# A minibinder against the loops of a DUF1877 protein

A tyrosine in a surface loop is the landmark of this site, with side chains from two helices of the starting minibinder gathered around it. The target is a DUF1877 family protein from Sinimarinibacterium, and the binder is 84 residues long. All structures and binding outcomes here are computed predictions, and none comes from an assay.

Target sequence: MIGYDFRLHAGRSMLQGVEYVELQAGAFAQQYWKDDSRYVQASAFALIDRPLREASDYEDVHSTVTLAGEAVKRCCDAWRAAARRIEAGEVLTAVRALGVAHLPLIDGEIGLQAPQVIALLDGLADYFEQAAQTKSACTVVGL

Starting binder: MKKFNLKKYKERVEEIKKKLYEYGPSEFFEIVDKINIDSEEDIFPLLKNLLKMVYSLQDYEEDEEIRKIKKEIEDLVLDLLELQ

Backbone model:
Amino acid sequence: MIGYDFRLHAGRSMLQGVEYVELQAGAFAQQYWKDDSRYVQASAFALIDRPLREASDYEDVHSTVTLAGEAVKRCCDAWRAAARRIEAGEVLTAVRALGVAHLPLIDGEIGLQAPQVIALLDGLADYFEQAAQTKSACTVVGL
Amino acid sequence: MKKFNLKKYKERVEEIKKKLYEYGPSEFFEIVDKINIDSEEDIFPLLKNLLKMVYSLQDYEEDEEIRKIKKEIEDLVLDLLELQ
Repeated sequence: MIGYDFRLHAGRSMLQGVEYVELQAGAFAQQYWKDDSRYVQASAFALIDRPLREASDYEDVHSTVTLAGEAVKRCCDAWRAAARRIEAGEVLTAVRALGVAHLPLIDGEIGLQAPQVIALLDGLADYFEQAAQTKSACTVVGL
Repeated sequence: MKKFNLKKYKERVEEIKKKLYEYGPSEFFEIVDKINIDSEEDIFPLLKNLLKMVYSLQDYEEDEEIRKIKKEIEDLVLDLLELQ
């Protein structure tokens, strides 16, 4: 598969295949693909997961972690800051903050899809904050 | 909700495992060994292992047999998600 899908999907009906990281509001429900979940293509999520790795025990797309309190805030602040840097044309700085260091041309790919990446980063931060406010936590469910 | 038919799902799982052992990379056989269902309580662990297998196979999609197996696994995952 060529190309990254940087969309934050709100429903499973639009998904292509099953290779998605799932976001659940609250503690892990011990269930995959809940109705109110959000989904990000796993290969795209791997490109932007450094804030999550720094705020929690998250290691990679196979990890399942639950974040609450200040961990949510730190993660959301980092994603939003990266989004603002991409808006300002500071794509390389944003890529370093997002944790993508070793894939050739990834700063070009993020630059080419800048509106989608910005929307994804802001959408992730919004979902994490809403989940923490309404359900006390947000869970990232790995593959 | 679909009626759970253990025998049918067990047969489907065994057919997928046969294909994975025949066509799949041997470094994934430890994952294949964990793909089992013996009761309805195994649906969640089965989903976990099937999802891990699909992700592991993504780098082998140039092989037509791998693409076919991956599609069969994806269809099984989608059916199992409806049973939760």

That tyrosine is the target's Tyr32. Binder helix 3 meets it with Phe44, Leu47, Lys48 and Leu51, helix 4 with Leu81, and the tail with Gln84. Each variant is compared with the reference, the best design so far, which is initially the starting binder.

## Helix 3 and the binder's C-terminal end

Tyr55→Met is predicted to impair binding. The binder's tyrosine, on helix 3, lies against target Ala42, Val61, His62 and Leu143. Methionine keeps most of this patch and reaches target Glu19, but loses Val61, suggesting that a flexible chain covers the surface less well than a ring.

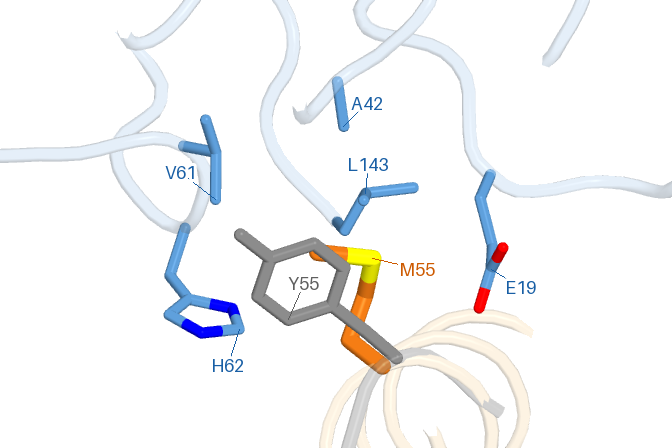
Tyr55→Met, with the old side chain in gray, the new one in orange, and target Glu19, Ala42, Val61, His62 and Leu143 in blue. Throughout, dashed lines are the polar contacts of just the one model drawn; a bond that most other predictions lack is treated as absent in the text.

Glu82→Asp, near the end of helix 4, is predicted to be neutral, and the reference stays. The shorter acid gives up a salt bridge and only grazes target Arg12, while binder Glu74 comes near the like charge of target Glu19. The bridge seems to contribute little here.

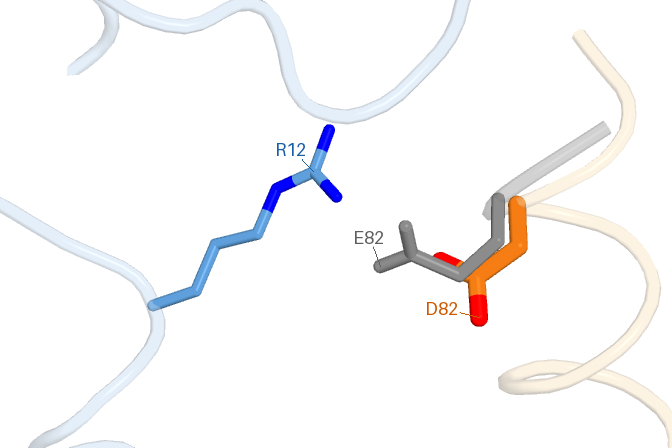
Glu82→Asp beside target Arg12.

With Gln84→Glu, predicted binding is weaker. The terminal glutamine rests on target Gln31 and Tyr32 and hydrogen bonds to the Tyr32 backbone, whereas glutamate hardly reaches either residue. A carboxylate cannot donate a hydrogen bond as an amide can, which may explain the loss.

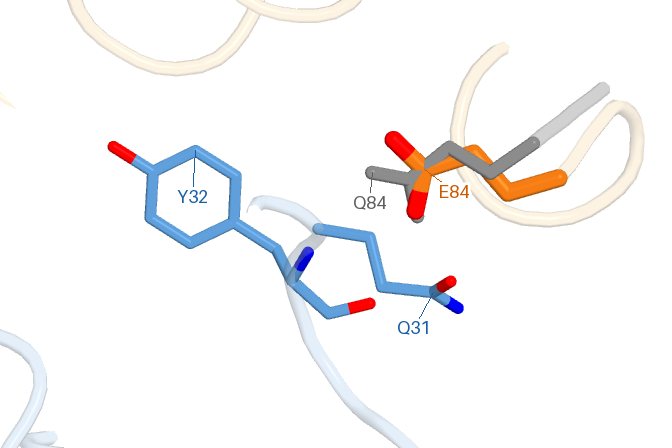
Gln84→Glu with target Gln31 and Tyr32.

Phe44→Tyr/Val54→Ala/Tyr55→Leu is disfavored by the calculation. All these helix 3 positions give something up on the target: 44 loses Gln31, 54 loses Val18, and 55 loses Ala42, Val61 and His62 while picking up Glu19. Binder Leu78 also leaves Val18. Thinner packing is a likely cause, though no single mutation can be blamed.

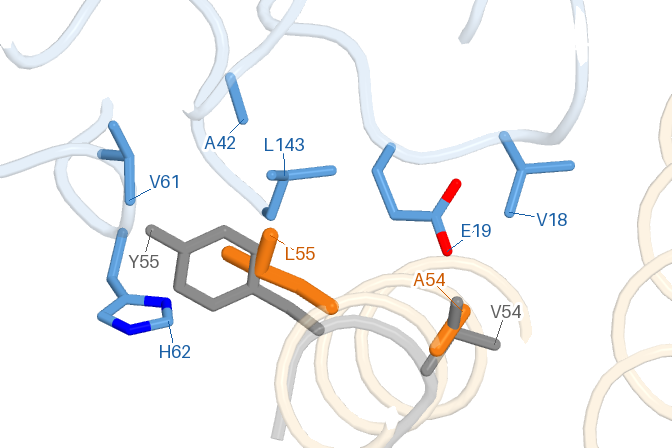
Tyr55→Leu and Val54→Ala among target Val18, Glu19, Ala42, Val61, His62 and Leu143.

Phe44→Trp/Gln84→Lys is predicted to be strongly deleterious. Phenylalanine spans target Phe28, Gln30, Gln31 and Tyr32, but the bulkier indole retains only Tyr32, and the terminal lysine finds no lasting partner. New contacts elsewhere, including a hydrogen bond from binder Lys48 to the backbone of target Leu143, evidently do not compensate.

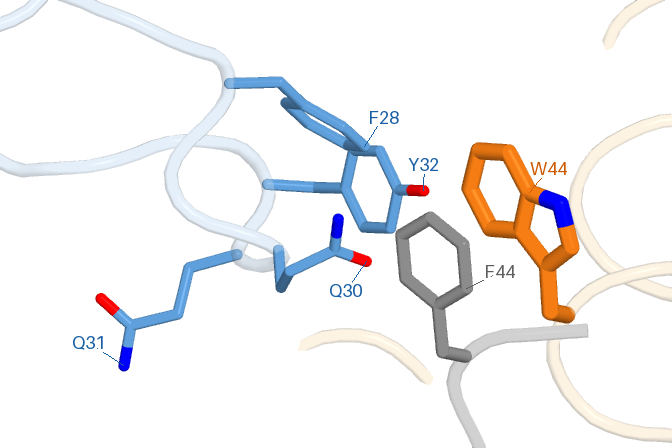
Phe44→Trp against target Phe28, Gln30, Gln31 and Tyr32.

Tyr55→Gln makes predicted binding much weaker. The variant cannot be placed reliably on the target, so its contacts are unknown. Taken with the methionine result, this suggests that the patch around target Val61 and Leu143 prefers a broad ring and is served especially poorly by a polar amide.

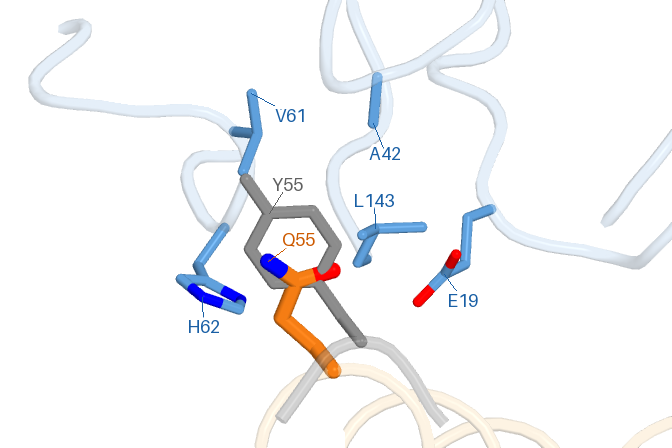
Tyr55→Gln with target Glu19, Ala42, Val61, His62 and Leu143.

## Around the target's Glu19

The calculation strongly disfavors Lys70→Tyr. In the reference, this helix 4 lysine forms a salt bridge with target Glu19, which a neutral phenol cannot replace. Losing the charge is a plausible cause, but the variant's pose is too uncertain to confirm it.

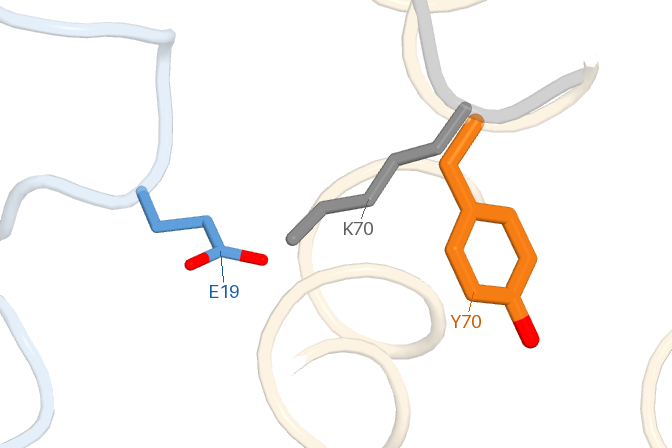
Lys70→Tyr near target Glu19, with the variant laid onto the reference pose.

Lys48→Leu/Gln58→Lys is predicted to impair binding severely. Before the change, binder Lys48 lies against target Tyr32, and Gln58, further along helix 3, just brushes target Glu19. Afterward there is no dependable model of the complex, and the effects of the two mutations cannot be separated.

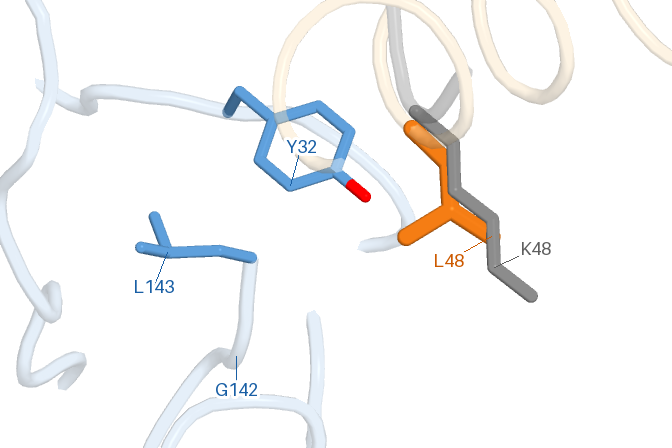
Lys48→Leu with target Tyr32, Gly142 and Leu143.

Gln58→Arg is predicted to improve binding and enters the reference. Arginine still only skims target Glu19, and now Ser43 as well. Elsewhere, binder Lys52 settles against target His62, and binder Glu74 approaches Glu19. A positive charge near these acids may help, although such light contacts do not fully explain the gain.

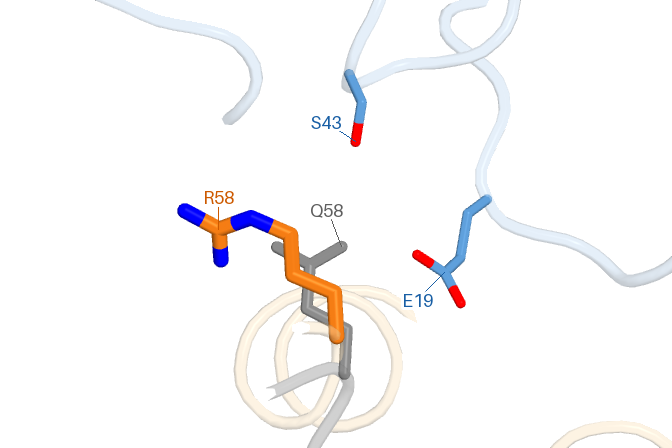
Gln58→Arg beside target Glu19 and Ser43.

## The face over the target's Val18, Tyr32 and Trp33

For Leu51→Trp/Tyr55→Asn/Leu81→Phe, predicted binding is far weaker than for the new reference. Leu51 normally sits among target Val18, Tyr32 and Leu143, and Leu81 against target Tyr32 and Trp33. Enlarging both while removing the ring at 55 could combine crowding with lost packing, but no trustworthy pose emerges to show this.

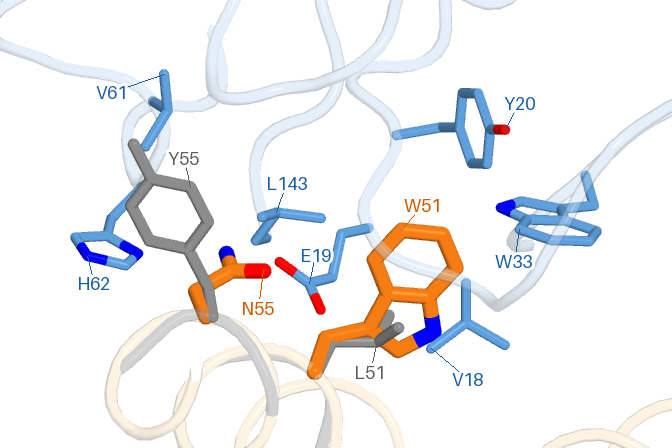
Tyr55→Asn and Leu51→Trp laid onto the reference pose, with target Val18, Glu19, Tyr20, Trp33, Val61, His62 and Leu143.

Leu51→Arg is predicted to be deleterious. Arginine keeps the leucine's target neighbors, Val18, Tyr32 and Leu143, and adds a hydrogen bond to the backbone of target Gly142. Binder Glu61 is also no longer close to the like charge of target Glu19. The contacts alone would suggest a gain, so the cost may lie in stripping water from a charged group in nonpolar surroundings.

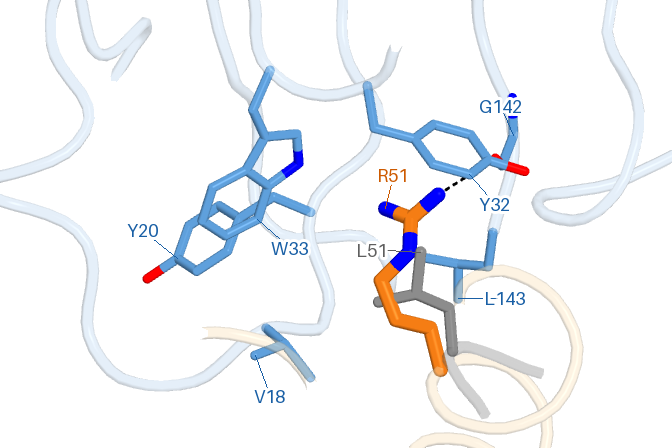
Leu51→Arg among target Val18, Tyr20, Tyr32, Trp33, Gly142 and Leu143.

Lys48→His/Leu78→Val/Glu82→Phe is heavily disfavored by the calculation. Histidine stays on target Tyr32 and adds a hydrogen bond to it, but valine scarcely reaches target Val18, and phenylalanine forfeits the salt bridge to target Arg12. Since Glu82→Asp loses that bridge without a predicted penalty, the bridge alone is unlikely to account for the drop.

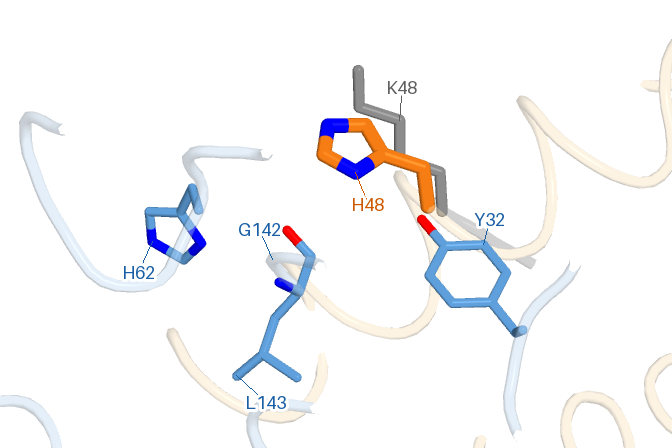
Lys48→His with target Tyr32, His62, Gly142 and Leu143.

Gln84→Asn is predicted to weaken binding sharply. The shorter amide keeps both the contact with target Gln31 and the hydrogen bond to the Tyr32 backbone, but no longer packs against Tyr32. Reach therefore seems to matter alongside hydrogen bonding, although the penalty is larger than this small change in contacts would suggest.

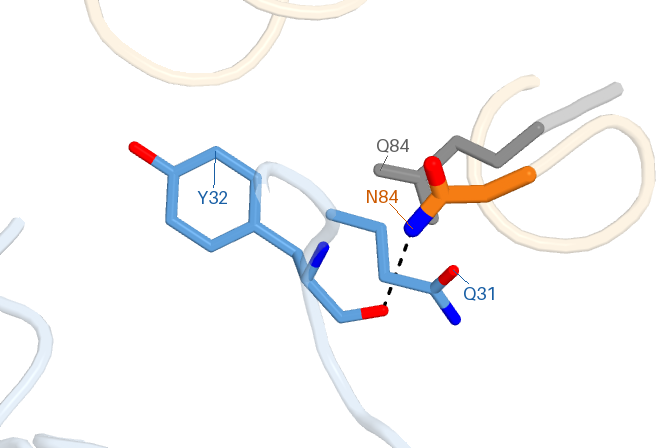
Gln84→Asn beside target Gln31 and Tyr32.

Val54→Ala/Glu64→Pro/Leu81→Ile is predicted to be beneficial, and all three mutations join Arg58 in the reference. The mutated residues themselves gain nothing obvious: Ala54 draws back from target Val18 and Glu19, Ile81 keeps target Trp33 but loses Tyr32, and position 64 in helix 4 has no stable target contact before or after. However, binder Tyr55 now reaches Glu19 and binder Leu78 reaches Trp33. The helices may be seating slightly differently, but which mutation is responsible is unresolved.

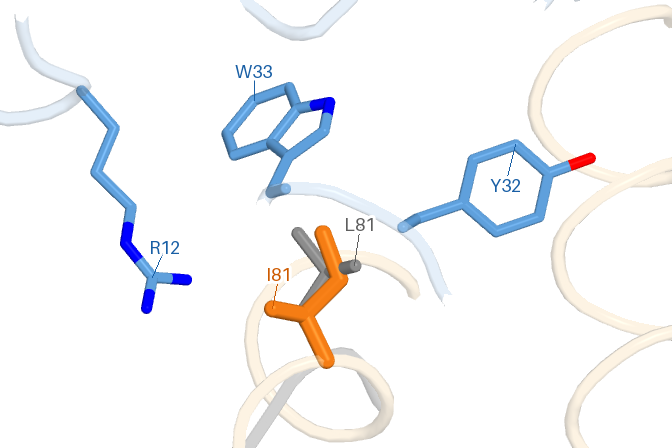
Leu81→Ile with target Arg12, Tyr32 and Trp33.

Leu51→Arg, made again on this reference, is predicted to impair binding greatly. The side chain still lies among target Val18, Tyr32 and Leu143, and its hydrogen bond now goes to the backbone of target Tyr20. In neither background does a backbone hydrogen bond appear to pay for placing a charge here.

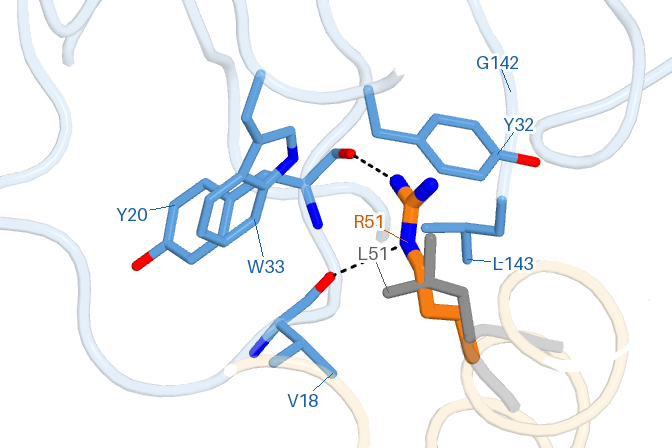
Leu51→Arg surrounded by target Val18, Tyr20, Tyr32, Trp33, Gly142 and Leu143.

Met1→Ser/Leu78→Tyr is favored by the calculation and becomes the reference. Tyrosine preserves the leucine's packing on target Val18 and Trp33 and adds a hydrogen bond to the backbone of target Gly17. Binder Glu74 now touches Gly17 too, and binder Ile81 gains target Arg12 and Tyr32. A ring tipped with a hydroxyl suits a nonpolar patch bordered by loop backbone. Position 1 has no lasting contact either way, so Tyr78 is the likelier contributor, though it is not tested alone.

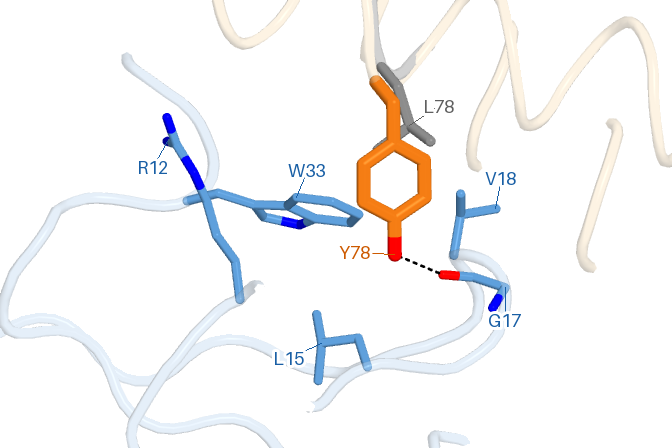
Leu78→Tyr among target Arg12, Leu15, Gly17, Val18 and Trp33.

## The target loop from Phe28 to Trp33

Predicted binding is weaker with Phe44→Asn/Lys48→Tyr. Asparagine hydrogen bonds to the backbone of target Gln30 but gives up the ring's packing on Phe28, Gln30, Gln31 and Tyr32. Tyr48 rests on target Tyr32 as the lysine does, and binder Lys52 gains target Leu143. Lost coverage at 44 is the most visible explanation, though the change at 48 may share the cost.

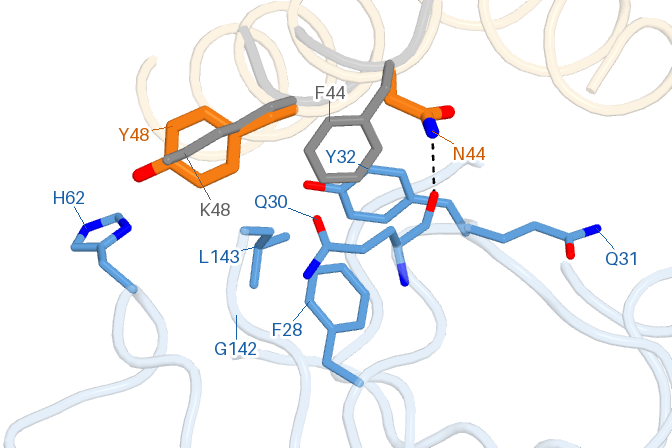
Phe44→Asn and Lys48→Tyr with target Phe28, Gln30, Gln31, Tyr32, His62, Gly142 and Leu143.

Leu47→Phe/Ile81→Val is predicted to be deleterious. Phe47 extends from target Tyr32 to Trp33, while the smaller Val81 loses Tyr32. Binder Lys48 gains hydrogen bonds to the backbone of target His62 and Leu143, but binder Phe44 loses target Gln31 and binder Glu82 its bridge to target Arg12. The pair seems to shift the fit, gaining in some places at greater expense in others.

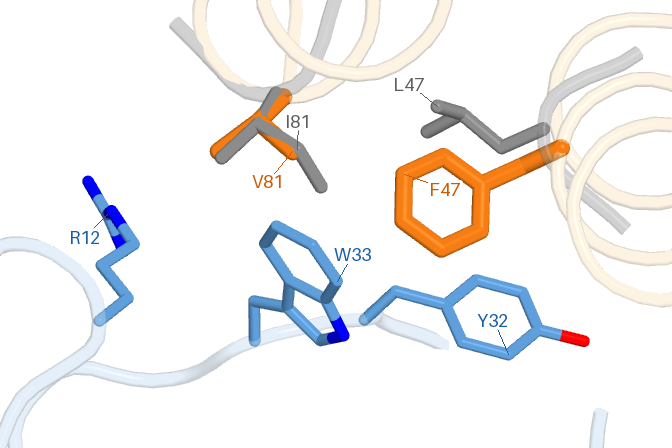
Ile81→Val and Leu47→Phe beside target Arg12, Tyr32 and Trp33.

## The whole interface

The best design carries Met1→Ser/Val54→Ala/Gln58→Arg/Glu64→Pro/Leu78→Tyr/Leu81→Ile. Its predicted binding is much stronger than that of the starting binder, and its interface is modelled with confidence.

Final binder: SKKFNLKKYKERVEEIKKKLYEYGPSEFFEIVDKINIDSEEDIFPLLKNLLKMAYSLRDYEEDPEIRKIKKEIEDLVYDLIELQ

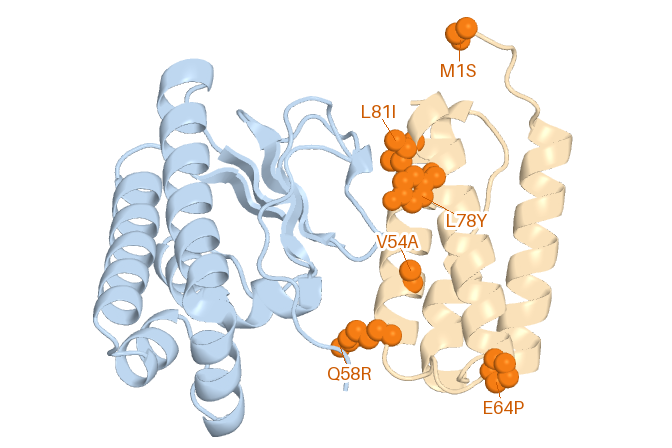
The final complex, with the target in pale blue, the binder in pale orange, and side chains that differ from the start as orange spheres.

The predictions favor a largely nonpolar binder face over the target's Val18, Tyr32 and Trp33. In the best design, Leu47, Leu51, Val77 and Ile81 supply its aliphatic center, with Lys48 also lying against Tyr32. Around it they favor aromatic rings: Phe44 on the target loop from Phe28 to Tyr32, Tyr55 on the patch around target Val61 and Leu143, and Tyr78 within hydrogen bonding reach of the target's Gly17 backbone. Single mutations support the choices at 51 and 55, while those at 44, 47, 48, 78 and 81 rest on combined changes.

Among the binder's polar positions, the calculation prefers Lys70 and Arg58, both positive charges near target Glu19, and a glutamine at 84, long enough to pack on target Tyr32 while bonding to its backbone. The salt bridge from binder Glu82 appears less important. The predictions argue against a positive charge at 51, removing the ring at 55, replacing the lysine at 70 with a neutral ring, and shortening or charging the side chain at 84. They also caution against accepting a new hydrogen bond when it comes at the price of lost packing or a charge in the nonpolar center.